Biochemist: The target is a bacterial HicA family toxin from a type II toxin-antitoxin system: MRRRHQRTLERMRAVPTPADIRWAEIASLLNALGVVLVERAGSRVQLVKGSDSIVVHKPHPSPETRRETVRDILRFIERIEG

The starting binder is a nanobody: QVQLQESGGGLVQAGGSLRLSCAASGNTSSIDFIGWYRQAPGKEREFVAGIVNGLPLDADSVKGRFTISRDNAKNTVYLQMNSLKPEDTAVYYCAASLIYEPGFYWGQGTQVTVSS

The two are predicted to dock like this:
């Protein structure tokens, strides 16, 4: 995993959760972790790894990811890592 | 290590069909995902369709037109692309991930060109 992805993950873990993490940064991290991102209608994205799957809304029109979404994705990442 | 070899790309007229093949070799018993991404010029690589834990999954943009299938005996997945449109023009990459590893293995890509 590249240094920028480690930084993104560290930012997602910060307390309090930042409000300025761009969706593109999180998507890049997820791809690096082997998560399949499936575009769905209504700005939804399904995240899939192994038997785990969640659906989140990507931000629109703003590029910044809502704190709740960051926390949901972080919980997903922690589940797929064990 | 997993090696992926794509085949079946080419030039086709709009409305036509192509079938892509991706043969996997190496440590194939640990694969939890195998499928297809595509990248058009100036665009980001995007997921098209794949097999996740033996179940098909496809992007809404290709639903009803593309069908993913697998030959378990040959560790090969197929993408049947029907009703092709010029916007389907891209390099198509086979991708796979292993259940215990982060990241994807990638093929070298095969060009699909859909002319109007």
């Amino acid at each position: 995993m590249r240094r920028r992805h480690q930084r993104t993950l560290e930012r997602m873990r910060a307390v309090p959760t930042p409000a300025d993490i761009r969706w593109a940064e999180i998507a890049s991290l997820l791809n690096a972790l082997g998560v399949v991102l499936v575009e769905r209608a209504g700005s939804r994205v399904q995240l899939v790894k192994g038997s785990d799957s969640i659906v989140v809304h990507k931000p629109h029109p703003s590029p910044e990811t809502r704190r709740e979404t960051v926390r949901d994705i972080l919980r997903f990442i922690e589940r797929i890592e064990g | 290590q997993v090696q992926l070899q794509e085949s079946g790309g080419g030039l086709v007229q709009a409305g036509g069909s192509l079938r892509l093949s991706c043969a996997a070799s190496g440590n194939t018993s640990s694969i939890d995902f195998i499928g297809w991404y595509r990248q058009a010029p100036g665009k980001e690589r995007e997921f098209v369709a794949g097999i996740v834990n033996g179940l098909p999954l496809d992007a809404d943009s290709v639903k009803g037109r593309f069908t993913i299938s697998r030959d378990n005996a040959k560790n090969t997945v197929y993408l049947q692309m029907n009703s092709l449109k010029p916007e389907d023009t891209a390099v198509y990459y086979c991708a796979a991930s292993l259940i215990y590893e982060p990241g994807f293995y990638w093929g070298q890509g095969t060009q699909v060109t859909v002319s109007s």

How does it sit?

Structural biologist: All structures and binding outcomes here are computed predictions, not measurements. Numbering runs sequentially along each chain, with no antibody scheme. The nanobody's CDR2 and nearby framework cover the target's strands around V36, V38 and V48, with framework D60 forming a salt bridge to target R40. CDR1 reaches target V36 and K49, while CDR3 lies against the helix end at N31 to L33.

Biochemist: Every replacement is in the nanobody. Take F104L, in CDR3, where the ring rests on target N31, G34, V35 and V36.

Structural biologist: The mutant is predicted to bind much more weakly than the start, with no reliable placement. Leucine is still hydrophobic, but probably cannot cover this patch as a flat ring does.

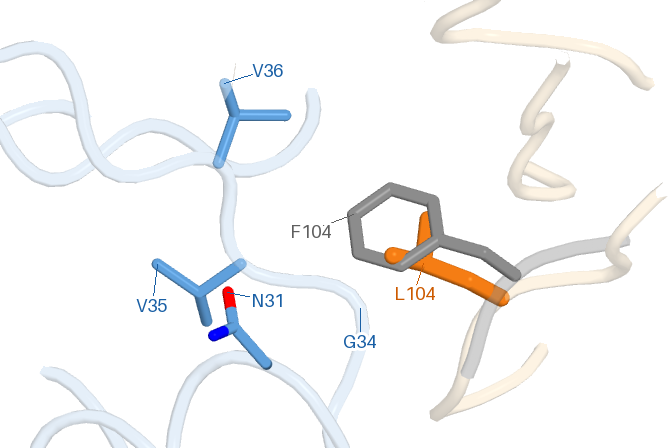
F104L beside target N31 and G34 to V36, with the old side chain gray, the new one orange and target residues blue. In every panel, a dashed line is a polar contact in that particular model; some don't hold up in repeat predictions, and the text doesn't count them.

Biochemist: What about D32Q? This CDR1 aspartate forms a salt bridge with target K49.

Structural biologist: Predicted recognition worsens. The nanobody takes a different pose, with Q32 against target V36. Losing the negative charge may loosen its register near K49.

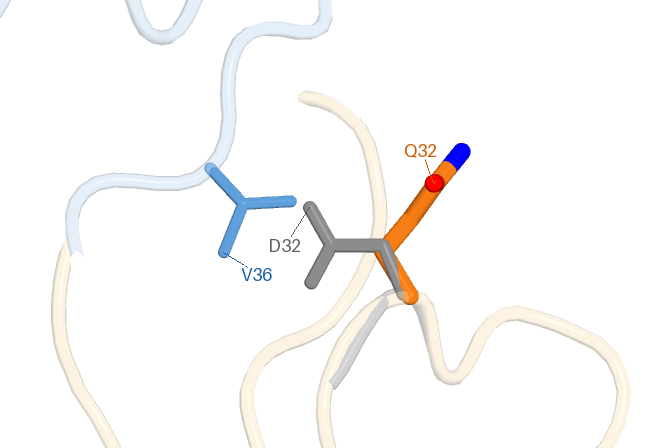
D32Q near target V36, with the old binder superposed on the new pose.

Biochemist: And L57W with S97A? L57 in CDR2 lies on target V38 and V48; S97 in CDR3 grazes G34 and K49.

Structural biologist: Complex formation is predicted to be strongly disfavoured, and no convincing pose emerges. Tryptophan may be too bulky for the valine patch, though S97A could contribute.

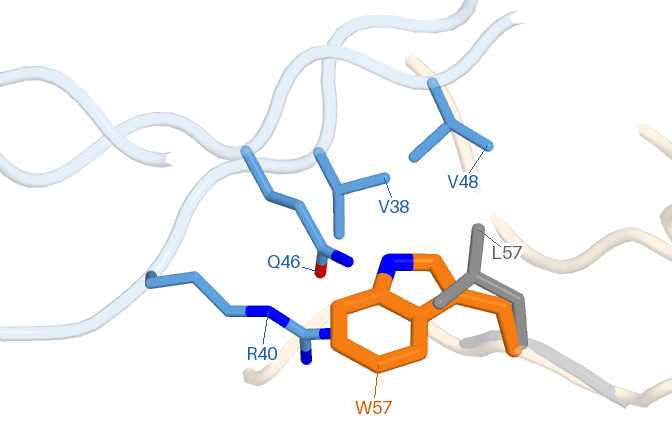
L57W superposed on the earlier pose, near target V38, R40, Q46 and V48.

Biochemist: Consider N53D, D58Y and Y100G. In CDR2, N53 touches target G50 and hydrogen-bonds to its backbone, while D58's backbone bonds to R40. Y100 in CDR3 has no steady contact.

Structural biologist: Modelled binding is far weaker, without a dependable pose. Glycine might make CDR3 too flexible, but this mutant cannot separate the replacements.

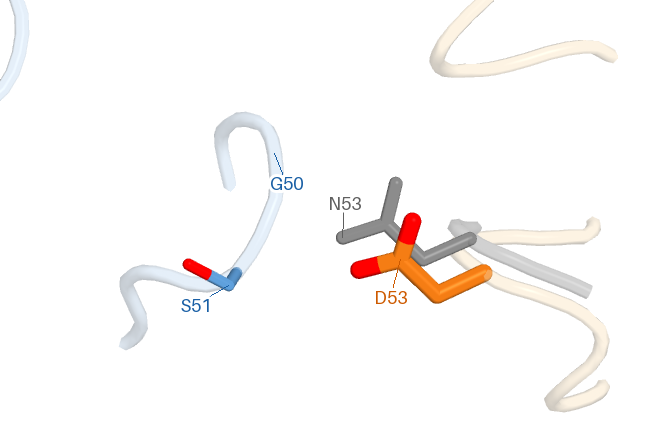
N53D superposed on the earlier pose, beside target G50 and S51.

Biochemist: What does T28I do? That CDR1 threonine makes no lasting contact with the target.

Structural biologist: Predicted recognition improves, and this becomes the running best. Isoleucine makes no lasting contact either, so the contacts don't explain the gain.

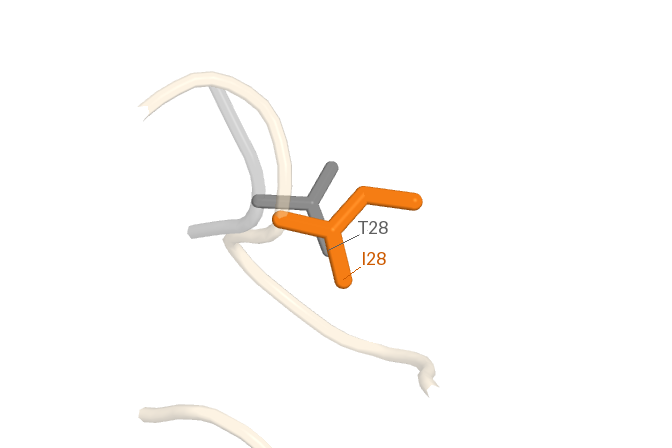
T28I, with no target residue close enough to draw.

Biochemist: In CDR3, I99 brushes target K49 and P102 leans on L33. What happens with I99R and P102R?

Structural biologist: Complex formation is predicted to be strongly favoured, so both join the running best. R99 still only brushes K49, while R102 keeps the L33 contact and adds a salt bridge to target E81. That suggests a good fit for arginine's long stem and charged tip, although neither replacement is isolated.

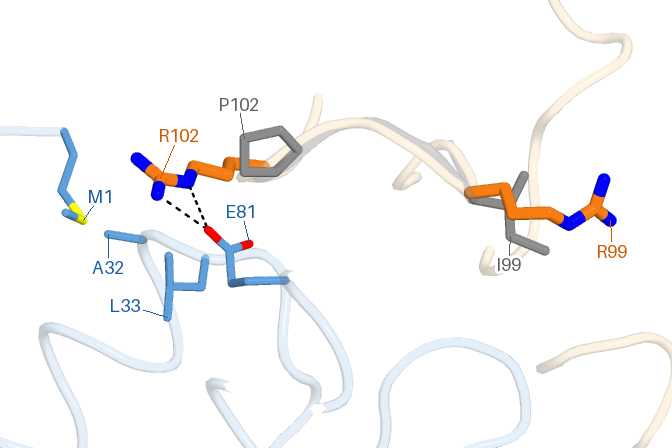
P102R and I99R with target M1, A32, L33 and E81.

Biochemist: How about D32T, D58I and R102W? D32 now just skims target K49 and G50, D58's backbone bonds to R40, and R102 engages L33 and E81.

Structural biologist: This mutant is expected to bind far more weakly than the running best and finds no trustworthy pose. Tryptophan cannot form the E81 salt bridge, which is one possible cause among several.

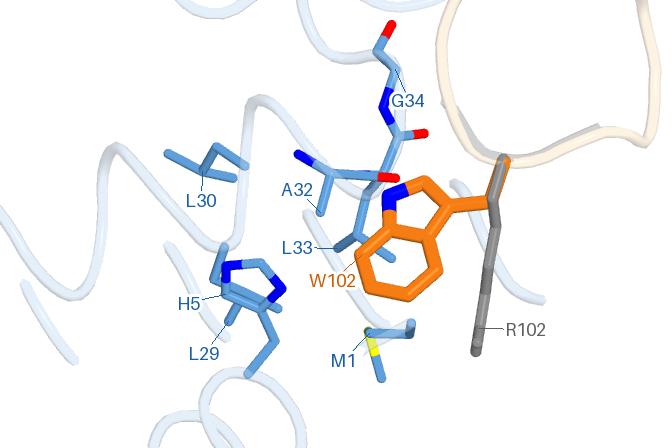
R102W superposed on the earlier pose, near target M1, H5 and residues around L33.

Biochemist: And L57K, at the leucine covering target V38 and V48?

Structural biologist: Recognition worsens sharply in the prediction. Lysine leaves both valines and only grazes target Q46, probably because its charge suits this hydrophobic surface poorly.

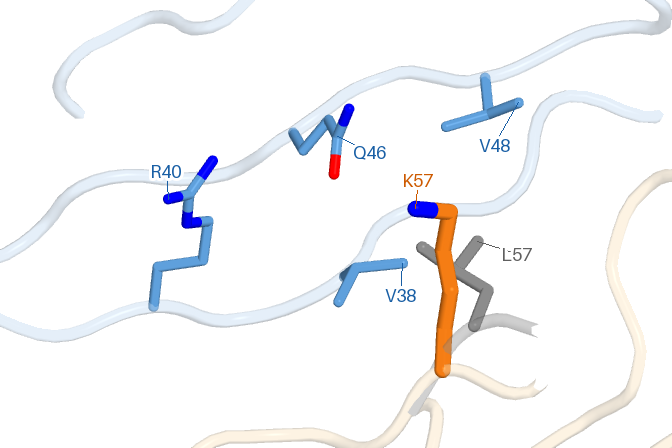
L57K with target V38, R40, Q46 and V48.

Biochemist: Take N53Y, E101Q and G103E. N53 rests on target G50. In CDR3, E101's backbone bonds to K49, and G103's to the backbone of A32 and L33.

Structural biologist: The prediction strongly disfavours the complex. Y53 spreads over G50 and S51, Q101 keeps its bond, and R102 gains a backbone bond to target G34. But E103 loses glycine's bonds and scarcely reaches A32. A side chain there may obstruct the close approach of the backbones.

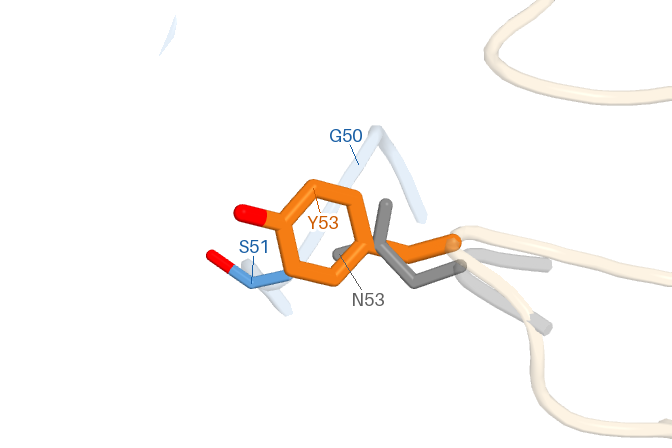
N53Y beside target G50 and S51.

Biochemist: What about N53D alone, at that contact with target G50?

Structural biologist: It is predicted to bind about as well as the running best, which stays unchanged. D53 keeps the contact and hydrogen-bonds to target S51's backbone, and D32 regains its K49 salt bridge, all without net benefit. So N53D probably wasn't the main problem in the earlier triple mutant.

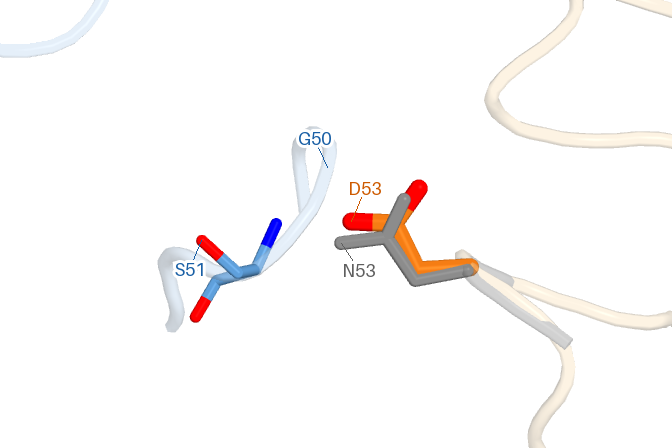
N53D beside target G50 and S51.

Biochemist: Consider F33V, G103T and F104Q. F33 in CDR1 sits on target V36, G103 bonds to the A32 and L33 backbone, and F104 covers N31 and G34 to V36.

Structural biologist: Computed recognition is much worse. V33 hardly reaches V36, T103 and Q104 have no steady contacts, and E101 loses its bond to K49. This side of the interface seems to peel away, with no single replacement identifiable as the cause.

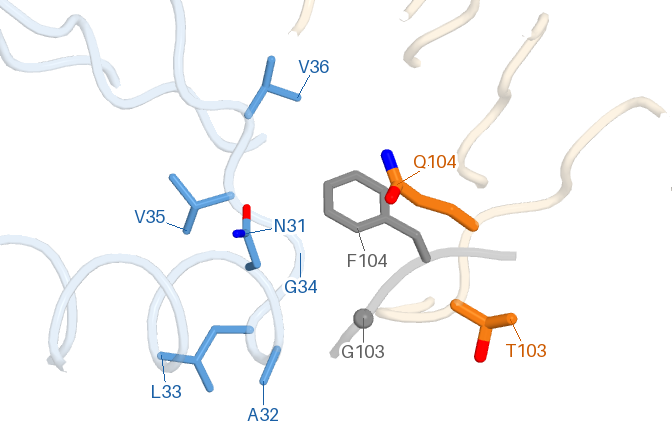
F104Q and G103T with target N31 through V36.

Biochemist: And F33M, L98W and E101N? F33 contacts target V36, while the backbones of CDR3's L98 and E101 bond to K49.

Structural biologist: Complex formation is predicted to be favoured, and all three enter the running best. M33 and N101 keep their contacts, while W98 only grazes K49. The new contacts come from R99, which now lies against K49, forms a salt bridge with target D52 and hydrogen-bonds to I80's backbone. Together the replacements may reposition the loop to bring that arginine into play.

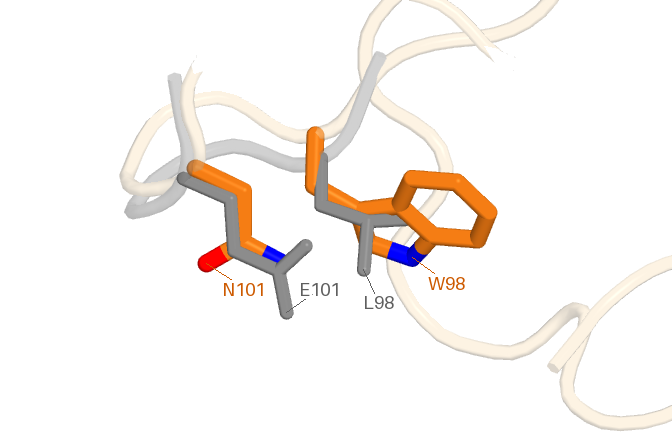
E101N and L98W, with no target residue close enough to draw.

Biochemist: What of D58Y with N101E? The old residues bond through their backbones to target R40 and K49, respectively.

Structural biologist: Modelled binding is about the same, so neither is carried forward. Both bonds persist, though the nanobody's V52 loses contact with target V48. These positions probably tolerate change because their bonds don't use the side chain.

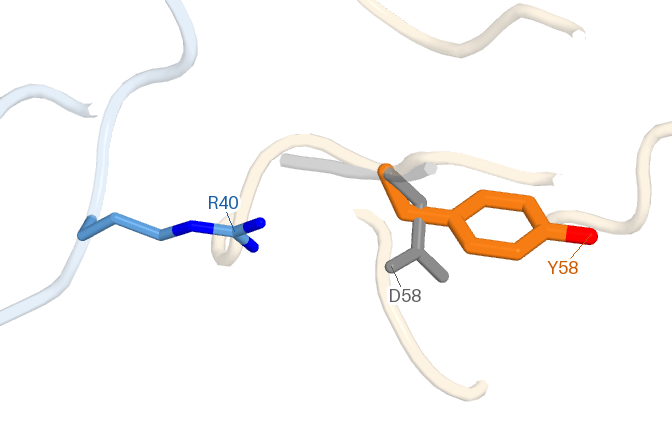
D58Y beside target R40.

Biochemist: In CDR2, V52 and L57 touch target V48, and N53 touches G50. What do V52I, N53Q and L57N do?

Structural biologist: Predicted recognition deteriorates greatly, leaving no credible pose. Polar asparagine at 57 is a suspect, given the lysine result, but the two larger neighbours could also crowd the site.

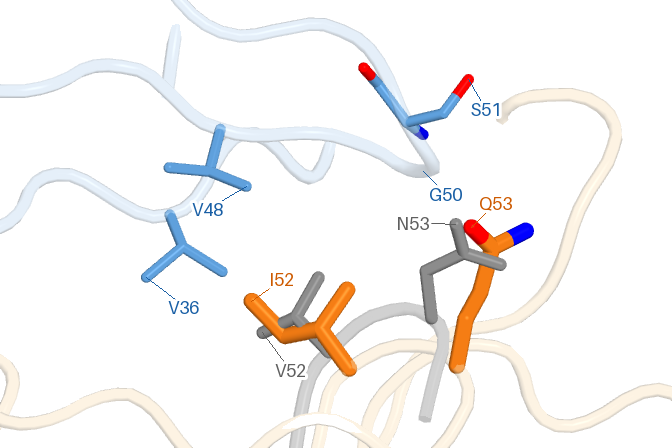
N53Q and V52I superposed on the earlier pose, near target V36, V48, G50 and S51.

Biochemist: How about A59H, N101I and G103Y? A59 in CDR2 skims target V38 to R40, N101's backbone bonds to K49, and G103's to A32.

Structural biologist: The complex is predicted to be heavily disfavoured. H59 settles against target E39, and I101 and W98 make backbone bonds to K49. However, Y103 loses the A32 bond, and R99 loses its packing on K49 and its bond to I80. Again, replacing the glycine may displace CDR3, though no mutant tests that alone.

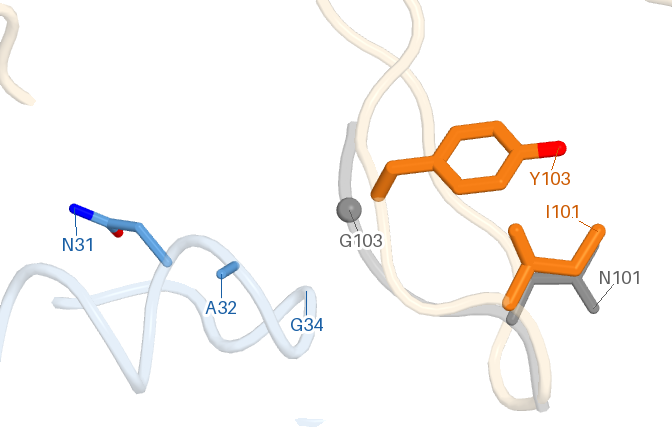
G103Y and N101I with target N31, A32 and G34.

Biochemist: And D32G, D58E and F104Q? D32 now hydrogen-bonds to target G50's backbone, D58's backbone bonds to R40, and F104 covers N31 and G34 to V36.

Structural biologist: Predicted binding is far weaker. G32 has no steady contact, E58 keeps its bond, and Q104 trades the ring's packing for a hydrogen bond to N31's backbone. S97 gains contacts with target G34, and R102 with M1, but R99 loses its K49 packing, D52 salt bridge and I80 bond. Losing the ring may shift CDR3, and D32G could add to the damage.

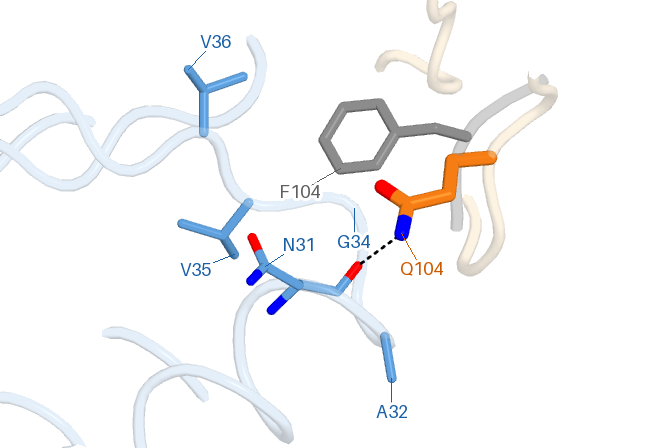
F104Q with target N31, A32 and G34 to V36.

Biochemist: Which design comes out best overall?

Structural biologist: The one carrying T28I, F33M, L98W, I99R, E101N and P102R. It is predicted to bind far better than the start, with a confidently modelled interface: QVQLQESGGGLVQAGGSLRLSCAASGNISSIDMIGWYRQAPGKEREFVAGIVNGLPLDADSVKGRFTISRDNAKNTVYLQMNSLKPEDTAVYYCAASWRYNRGFYWGQGTQVTVSS

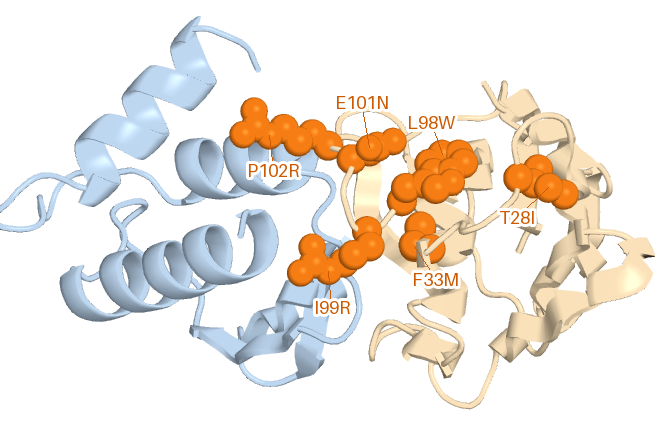
The final complex, with the target pale blue, the binder pale orange and side chains that differ from the start as orange spheres.

Biochemist: So what does this target want from a binder?

Structural biologist: The predictions favour hydrophobic cover for the target's V36, V38 and V48, supplied by the nanobody's M33, F47, V52 and L57, along with an aromatic ring at 104 over G34 to V36. Glycine at 103 appears to let the backbone meet target A32. Around that, they favour complementary charges: arginines at 99 and 102 facing target D52 and E81, and aspartates at 32 and 60 near target K49 and R40. The contribution of D60 is untested, and the benefit of I28 is unexplained.

Positions 58 and 101 bond through the backbone and seem more forgiving, and 53 accepts aspartate as well as asparagine. The predictions argue against lysine at 57, leucine at 104 and glutamine at 32. Less firmly, since these come only from combined replacements, they also argue against bulky or polar residues at 57, glutamine at 104 and any side chain at 103.